Nanobody mutations against a bacterial ribonuclease P protein

A loop tryptophan stands out at this site on the protein component of bacterial ribonuclease P, amid lysines, arginines and hydrophobic strand residues. The binder was a 112-residue nanobody. All structures and binding outcomes here came from computation, not experiment.

Target sequence: MKLSKSSLWNHSLRGWAYFNPRKTRRKTIKLKSNVDFSFLKLETRIPKIGIVLTKKCGNAVVRNRIKRQVRASFLKNVNRLTAGARILRFHRNPEELLPEVLKSAWRQWDAK

Starting nanobody: EVQLVESGGGLVQAGGSLRLSCVASGIDIGSFQTAWYRQPPGNERDWVATINDEGTKYADSVKGRFTVSRDNAKNTLYLQMNSLEPEDTATYYCWDFFFDIWGQGTLVTVSS

Co-folded model of the target and the binder:
Amino acid sequence: MKLSKSSLWNHSLRGWAYFNPRKTRRKTIKLKSNVDFSFLKLETRIPKIGIVLTKKCGNAVVRNRIKRQVRASFLKNVNRLTAGARILRFHRNPEELLPEVLKSAWRQWDAK
Amino acid sequence: EVQLVESGGGLVQAGGSLRLSCVASGIDIGSFQTAWYRQPPGNERDWVATINDEGTKYADSVKGRFTVSRDNAKNTLYLQMNSLEPEDTATYYCWDFFFDIWGQGTLVTVSS
């Protein structure tokens, strides 16, 4: 999972943030039937994103390709996003719907 | 979908050892942040130990006695518990931060 430093490194949701489920509340919405988006009650200085996929999304090659596409879209939009921590979870491969899913995620990034 | 299943609990004498297992399905456990929690009878769920790509962390009450580890080939998180005390009696749960899911728990009873 660890990667060389890159332009996305500072925006990754990583490290030893406090992960106490009783103290770290989250709100989750569905973007599509197989994709959801969580808002974490964590203070951050910049937008932070976690991108996670189940094995039903495909093999490692497919899952990594989806991750790269999500990262690229995030970087195109990051200047318009407020600070905060979000998790984008894929339960199945969105295939051709990925652009619609990502537009919805960025549009809803600031919803509370 | 995504599941965590704990096992290895049981009755043990004080001073004894147990190894708990948490088998994941639907995700590769080595890519996530996972933790052990425990719930003593009549009490709240307390954090025990966490493992992620950066290492491990432990609650003060178990440092030096408990070791968390994972075996990515078996998709399994472990908790090795040594020098058990009656105060360690609890239902032990594993939890994944990114998917926010819990196992059903495994009971550990430490008798004096």
């Amino acid at each position: 999972m660890k990667l060389s430093k890159s332009s996305l490194w500072n925006h990754s949701l990583r490290g030893w943030a406090y992960f106490n489920p009783r103290k770290t509340r989250r709100k989750t919405i569905k973007l599509k039937s197989n994709v959801d988006f969580s808002f974490l009650k964590l203070e951050t200085r910049i937008p932070k994103i976690g991108i996670v996929l189940t094995k039903k999304c495909g093999n490692a090659v497919v899952r990594n390709r989806i991750k790269r596409q999500v990262r690229a879209s995030f970087l195109k939009n990051v200047n318009r996003l407020t600070a905060g921590a979000r998790i984008l979870r894929f339960h199945r491969n969105p295939e051709e719907l990925l652009p619609e899913v990502l537009k919805s995620a960025w549009r809803q990034w600031d919803a509370k | 979908e995504v599941q965590l299943v704990e096992s290895g609990g049981g009755l043990v004498q004080a001073g004894g050892s147990l190894r708990l297992s948490c088998v994941a399905s639907g995700i590769d456990i080595g890519s996530f942040q996972t933790a052990w929690y425990r719930q003593p009878p009549g009490n709240e769920r307390d954090w025990v130990a966490t493992i992620n790509d950066e290492g491990t962390k432990y609650a003060d009450s178990v440092k030096g006695r408990f070791t968390v580890s994972r075996d990515n080939a078996k998709n399994t998180l472990y908790l090795q518990m040594n020098s058990l005390e009656p105060e360690d009696t609890a239902t032990y749960y594993c939890w994944d931060f990114f998917f926010d899911i819990w196992g059903q728990g495994t009971l550990v009873t430490v008798s004096s």

Residues are numbered sequentially along each chain, not by an antibody scheme. The starting design served as the current lead until a variant outranked it.

Step 1. Thr56Lys, in CDR2, was predicted to be neutral. The threonine had only grazed the target's loop tryptophan, Trp16, and the lysine made no lasting contact, suggesting a peripheral position. Elsewhere, the nanobody's Glu44 lost its salt bridge to target Arg22. The current lead was unchanged.

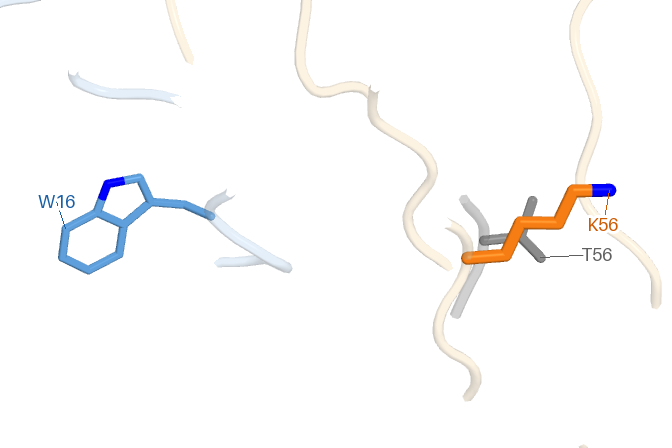
Thr56Lys near target Trp16, with the old side chain gray, the new one orange and target residues blue. Here and below, any dashes link polar atoms that lie close in one sampled model; the text goes by what most predictions agree on, which may be fewer bonds.

Step 2. Lys57Leu, also in CDR2, ranked about level with the current lead and was not adopted. Leucine rested against target Trp16 as lysine had, so a hydrocarbon chain seemed sufficient there, with or without a charge. Binder Tyr37, Glu44 and Trp95 lost contacts with target Phe19, Arg22 and Pro21, respectively, at no evident net cost.

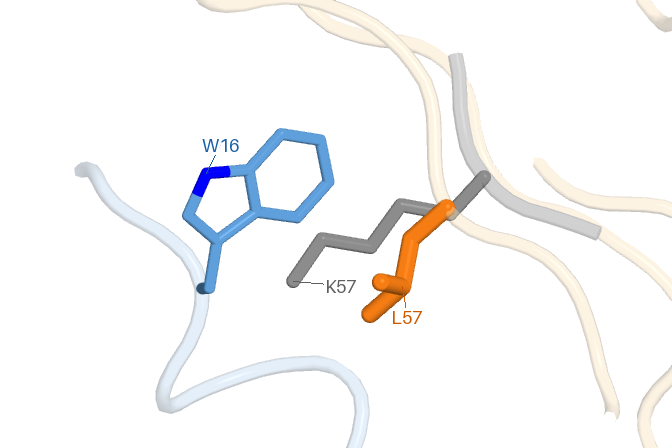
Lys57Leu beside target Trp16.

Step 3. Thr56Tyr was predicted to be tolerated, with no gain, and the current lead stayed. Like threonine, tyrosine only brushed target Trp16. Small, charged and aromatic side chains had all fared alike at this CDR2 position, probably because none engaged the target much.

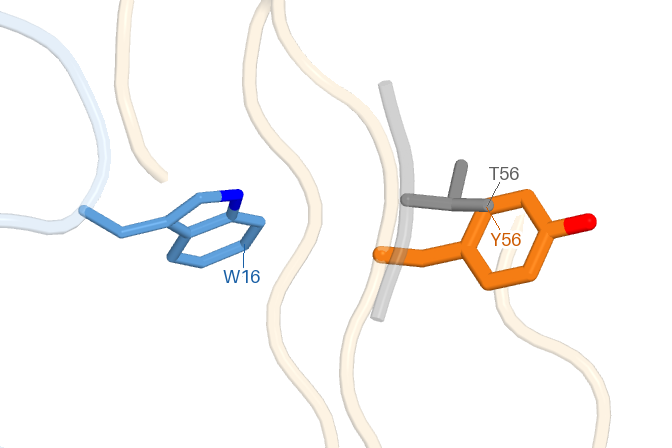
Thr56Tyr near target Trp16.

Step 4. Phe97Trp, in CDR3, ranked far lower and was dropped. Phenylalanine had lain against target Leu13, Arg26 and Ile87, with its backbone hydrogen-bonded to Arg26. The variant could not be placed reliably on the target. The larger indole may not have fitted a space that suited a phenyl ring.

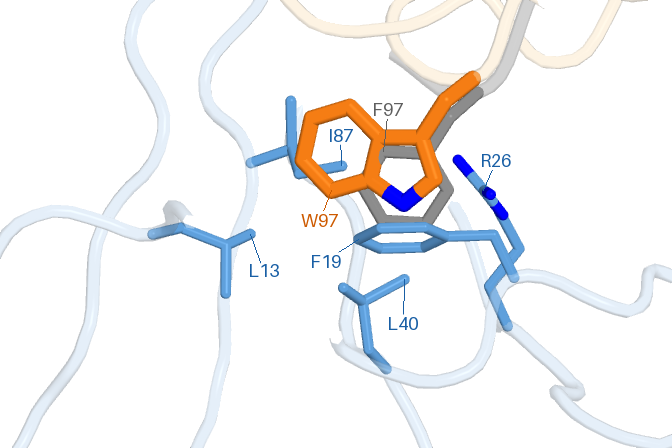
Phe97Trp overlaid on the earlier pose, with target Leu13, Phe19, Arg26, Leu40 and Ile87.

Step 5. With Asp28Tyr, in CDR1, predicted affinity fell. Aspartate had formed salt bridges with the target's helical residues Lys55 and Arg63, whereas tyrosine made only glancing contact with Lys55. Removing a negative charge from this basic patch was the likely cost, and the mutation was discarded.

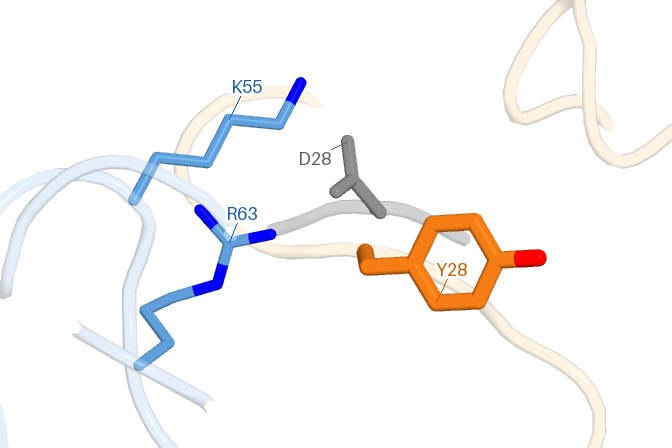
Asp28Tyr with target Lys55 and Arg63.

Step 6. Phe97Glu was predicted to be severely damaging and was not kept. With the CDR3 ring gone from target Leu13, Arg26 and Ile87, the model found no dependable binding arrangement. Although an arginine was nearby, a carboxylate was presumably a poor substitute among these largely nonpolar contacts.

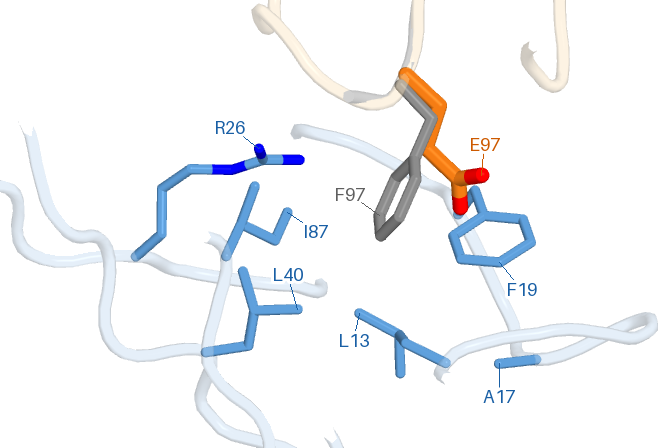
Phe97Glu overlaid on the earlier pose, with target Leu13, Ala17, Phe19, Arg26, Leu40 and Ile87.

Step 7. Trp95Gln, in CDR3, proved far inferior by the score and was set aside. Tryptophan had pressed against the target's loop residues Phe19 and Pro21, and the variant's placement was uncertain. Aromatic and proline rings pair well with a broad indole face, which a slender, polar glutamine probably could not replace.

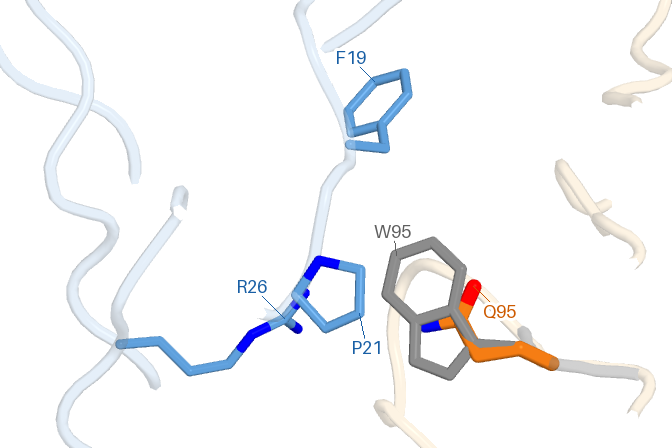
Trp95Gln overlaid on the earlier pose, with target Phe19, Pro21 and Arg26.

Step 8. Phe99Tyr, in CDR3, was predicted to be strongly deleterious and was rejected. Phenylalanine had nestled among target Val52, Thr54, Arg89 and His91. Adding just a hydroxyl left no trustworthy model of the complex. That group may have lacked room or a hydrogen-bond partner, though the contacts did not establish why.

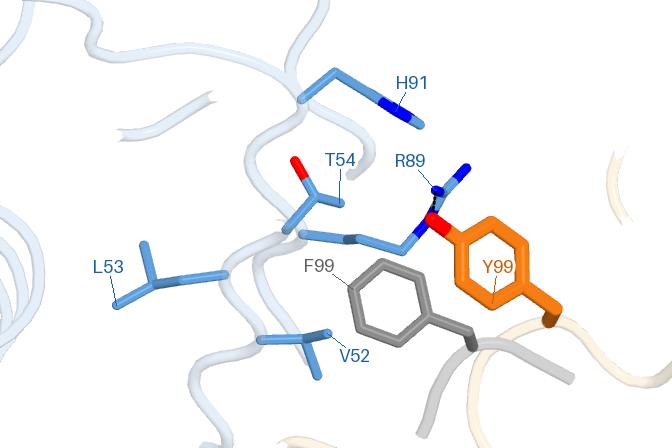
Phe99Tyr with target Val52, Leu53, Thr54, Arg89 and His91.

Step 9. Predicted affinity rose with Asp28Glu, which became the current lead. The longer CDR1 acid kept the salt bridge to target Arg63 but not the one to Lys55. Elsewhere, binder Tyr37 moved its hydrogen bond from the backbone of target Phe19 to that of Pro21, binder Trp47 came against Pro21, and binder Asn52 gained a hydrogen bond to the target's Gly15 backbone. Binder Gln33 and Glu44 lost contact with target Phe19 and Arg22, respectively. The benefit may have come from this wider resettling, with the negative charge preserved.

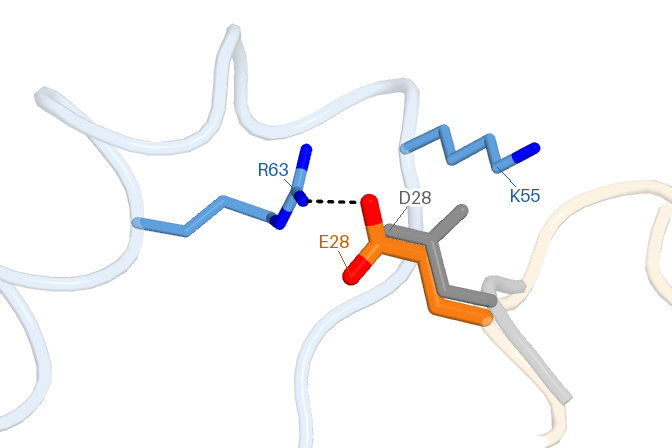
Asp28Glu with target Lys55 and Arg63.

Step 10. Asp100Ile, in CDR3, ranked far below the new current lead and was abandoned. Aspartate had formed salt bridges with target Lys23 and Arg26 while also lying against Arg26. The isoleucine variant had no well-defined position on the target, plausibly because a hydrocarbon could not balance those positive charges.

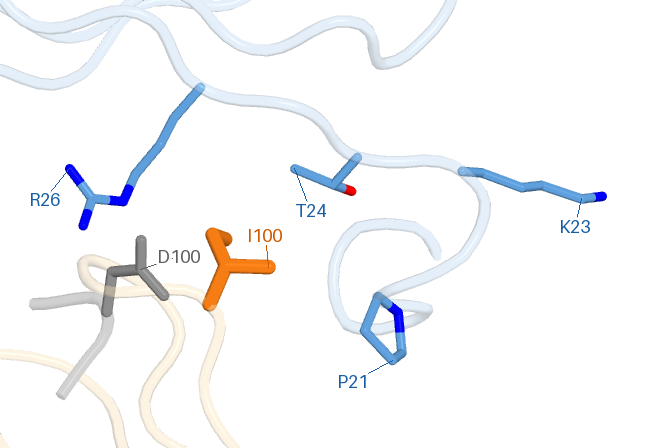
Asp100Ile with target Pro21, Lys23, Thr24 and Arg26.

Step 11. Asn52His, in CDR2, sent predicted affinity sharply down and was not retained. Asparagine had hydrogen-bonded to the backbone of target Gly15 while resting on Trp16. The variant yielded no reliable complex. Histidine can also form hydrogen bonds, but its ring may have been too bulky so near the target's main chain.

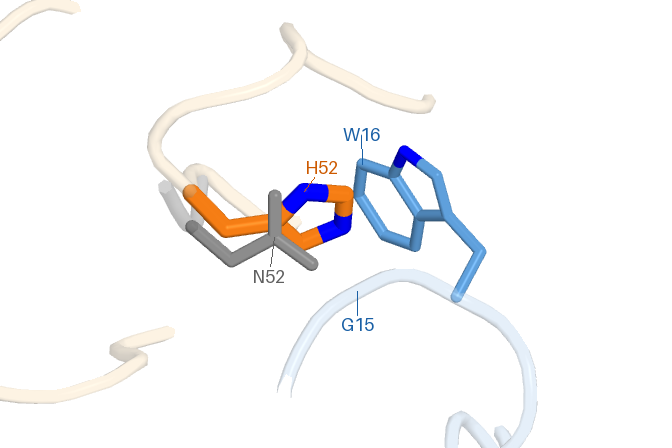
Asn52His overlaid on the earlier pose, with target Gly15 and Trp16.

Step 12. Asp53Asn, in CDR2, was far inferior by the score, leaving the current lead in place. Aspartate had hydrogen-bonded to the target's Gly15 backbone, whereas asparagine held no consistent contact. Binder Trp95 and Asp100 also lost their contacts with target Lys23, although binder Phe99 gained one with target His91. The charge may have mattered, since a carboxylate is a stronger hydrogen-bond acceptor than an amide and target Arg14 lay nearby.

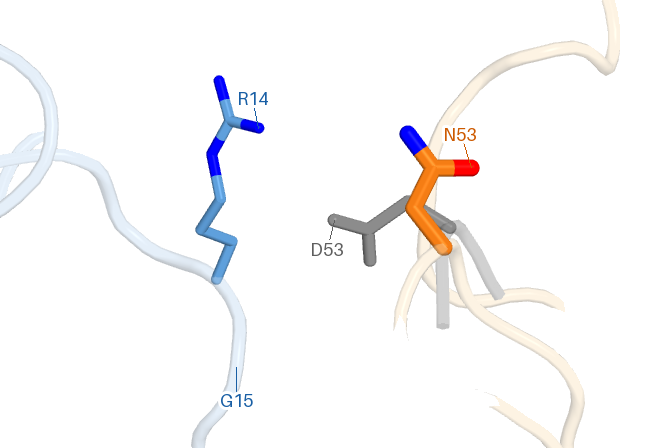
Asp53Asn with target Arg14 and Gly15.

Step 13. Phe97Val was predicted to be highly damaging and went no further. In the current lead, this CDR3 phenylalanine touched target Leu40 and kept its backbone hydrogen bond to Arg26. With valine, the binding geometry was unresolved. Larger, charged and smaller replacements had all fared badly, suggesting that the phenyl ring's shape mattered as well as its hydrophobicity.

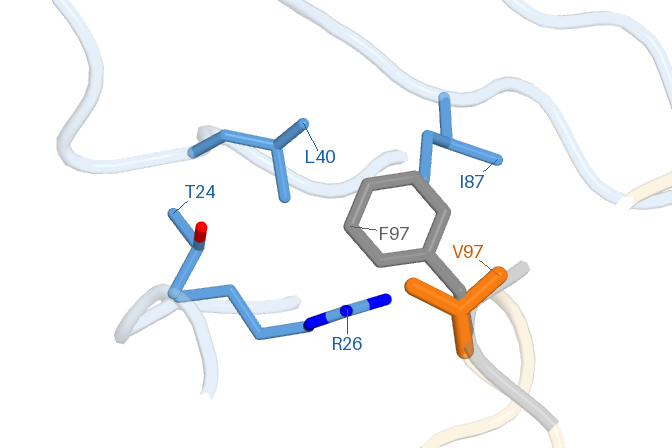
Phe97Val overlaid on the earlier pose, with target Thr24, Arg26, Leu40 and Ile87.

Step 14. Asn52Phe also ranked much lower and was discarded. Phenylalanine could not reproduce the CDR2 amide's hydrogen bonding at target Gly15, and despite the neighboring Trp16, no credible arrangement emerged. Together with the histidine result, this pointed to a need for a compact polar side chain.

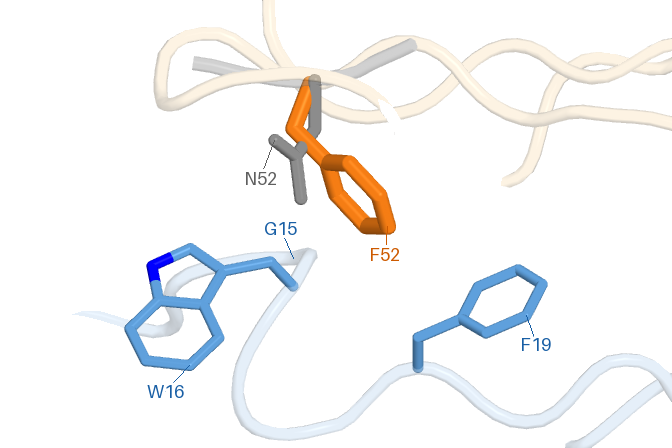
Asn52Phe with target Gly15, Trp16 and Phe19.

Step 15. For Asp100Asn, predicted affinity fell steeply, and the current lead stood. The amide was close to aspartate in size but could not form its salt bridges from CDR3 to target Lys23 and Arg26, and the modelled complex was unreliable. Isoleucine and asparagine both lacked the negative charge, making its loss the likeliest explanation.

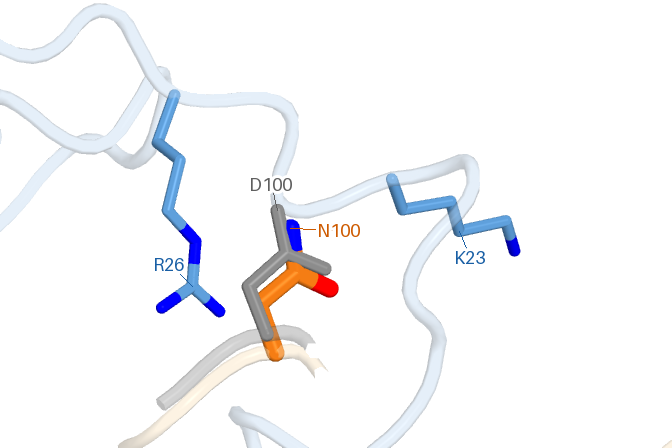
Asp100Asn with target Lys23 and Arg26.

Step 16. Phe32His, in CDR1, was predicted to be advantageous and was carried forward. Phenylalanine had leaned on target Val52, which histidine only skimmed, while binder Ile27 gained contact with target Thr54. The smaller, more polar ring may have let CDR1 settle differently, but the contacts did not fully explain the gain.

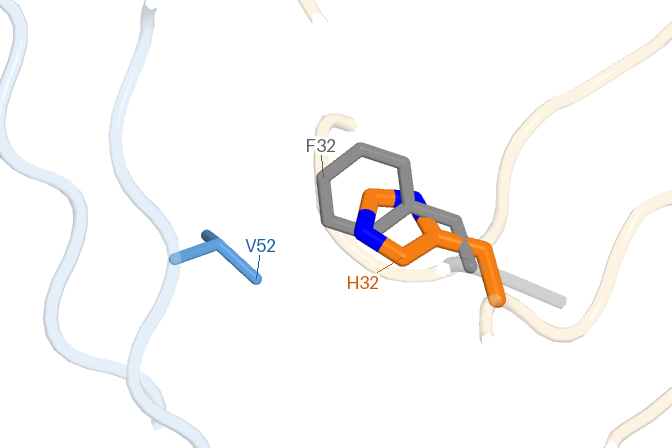
Phe32His beside target Val52.

The best design was Asp28Glu + Phe32His, which ranked far higher than the start and had a confidently predicted interface.

Final nanobody: EVQLVESGGGLVQAGGSLRLSCVASGIEIGSHQTAWYRQPPGNERDWVATINDEGTKYADSVKGRFTVSRDNAKNTLYLQMNSLEPEDTATYYCWDFFFDIWGQGTLVTVSS

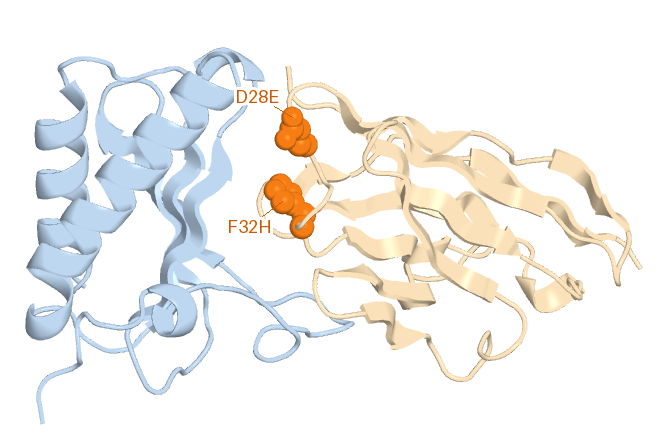
The whole final complex, with the target pale blue, the binder pale orange and the side chains that differ from the start as orange spheres.

For this target, the predictions favored an aromatic CDR3 supported by acidic residues. In the final model, binder Phe97 met target Tyr18, Leu40 and Ile87, while binder Phe99 covered target Val52, Leu53, Thr54 and Arg89. Both were best left as phenylalanine. The intervening Phe98 also made hydrophobic and backbone contacts but was never varied. Binder Trp95, which ended up against target Lys23, was preferred over glutamine.

Negative charge was favored at binder position 100, facing target Lys23 and Arg26, and at position 28, where glutamate paired with target Arg63. The target's Gly15 and Trp16 loop was best matched by the compact, polar Asn52 and Asp53 of the binder. Histidine was preferred to phenylalanine at binder position 32, while positions 56 and 57 accepted the substitutions tried. The predictions argued against neutralizing the binder's acids at 28, 53 and 100, placing a ring at 52, or altering the aromatics at 95, 97 and 99.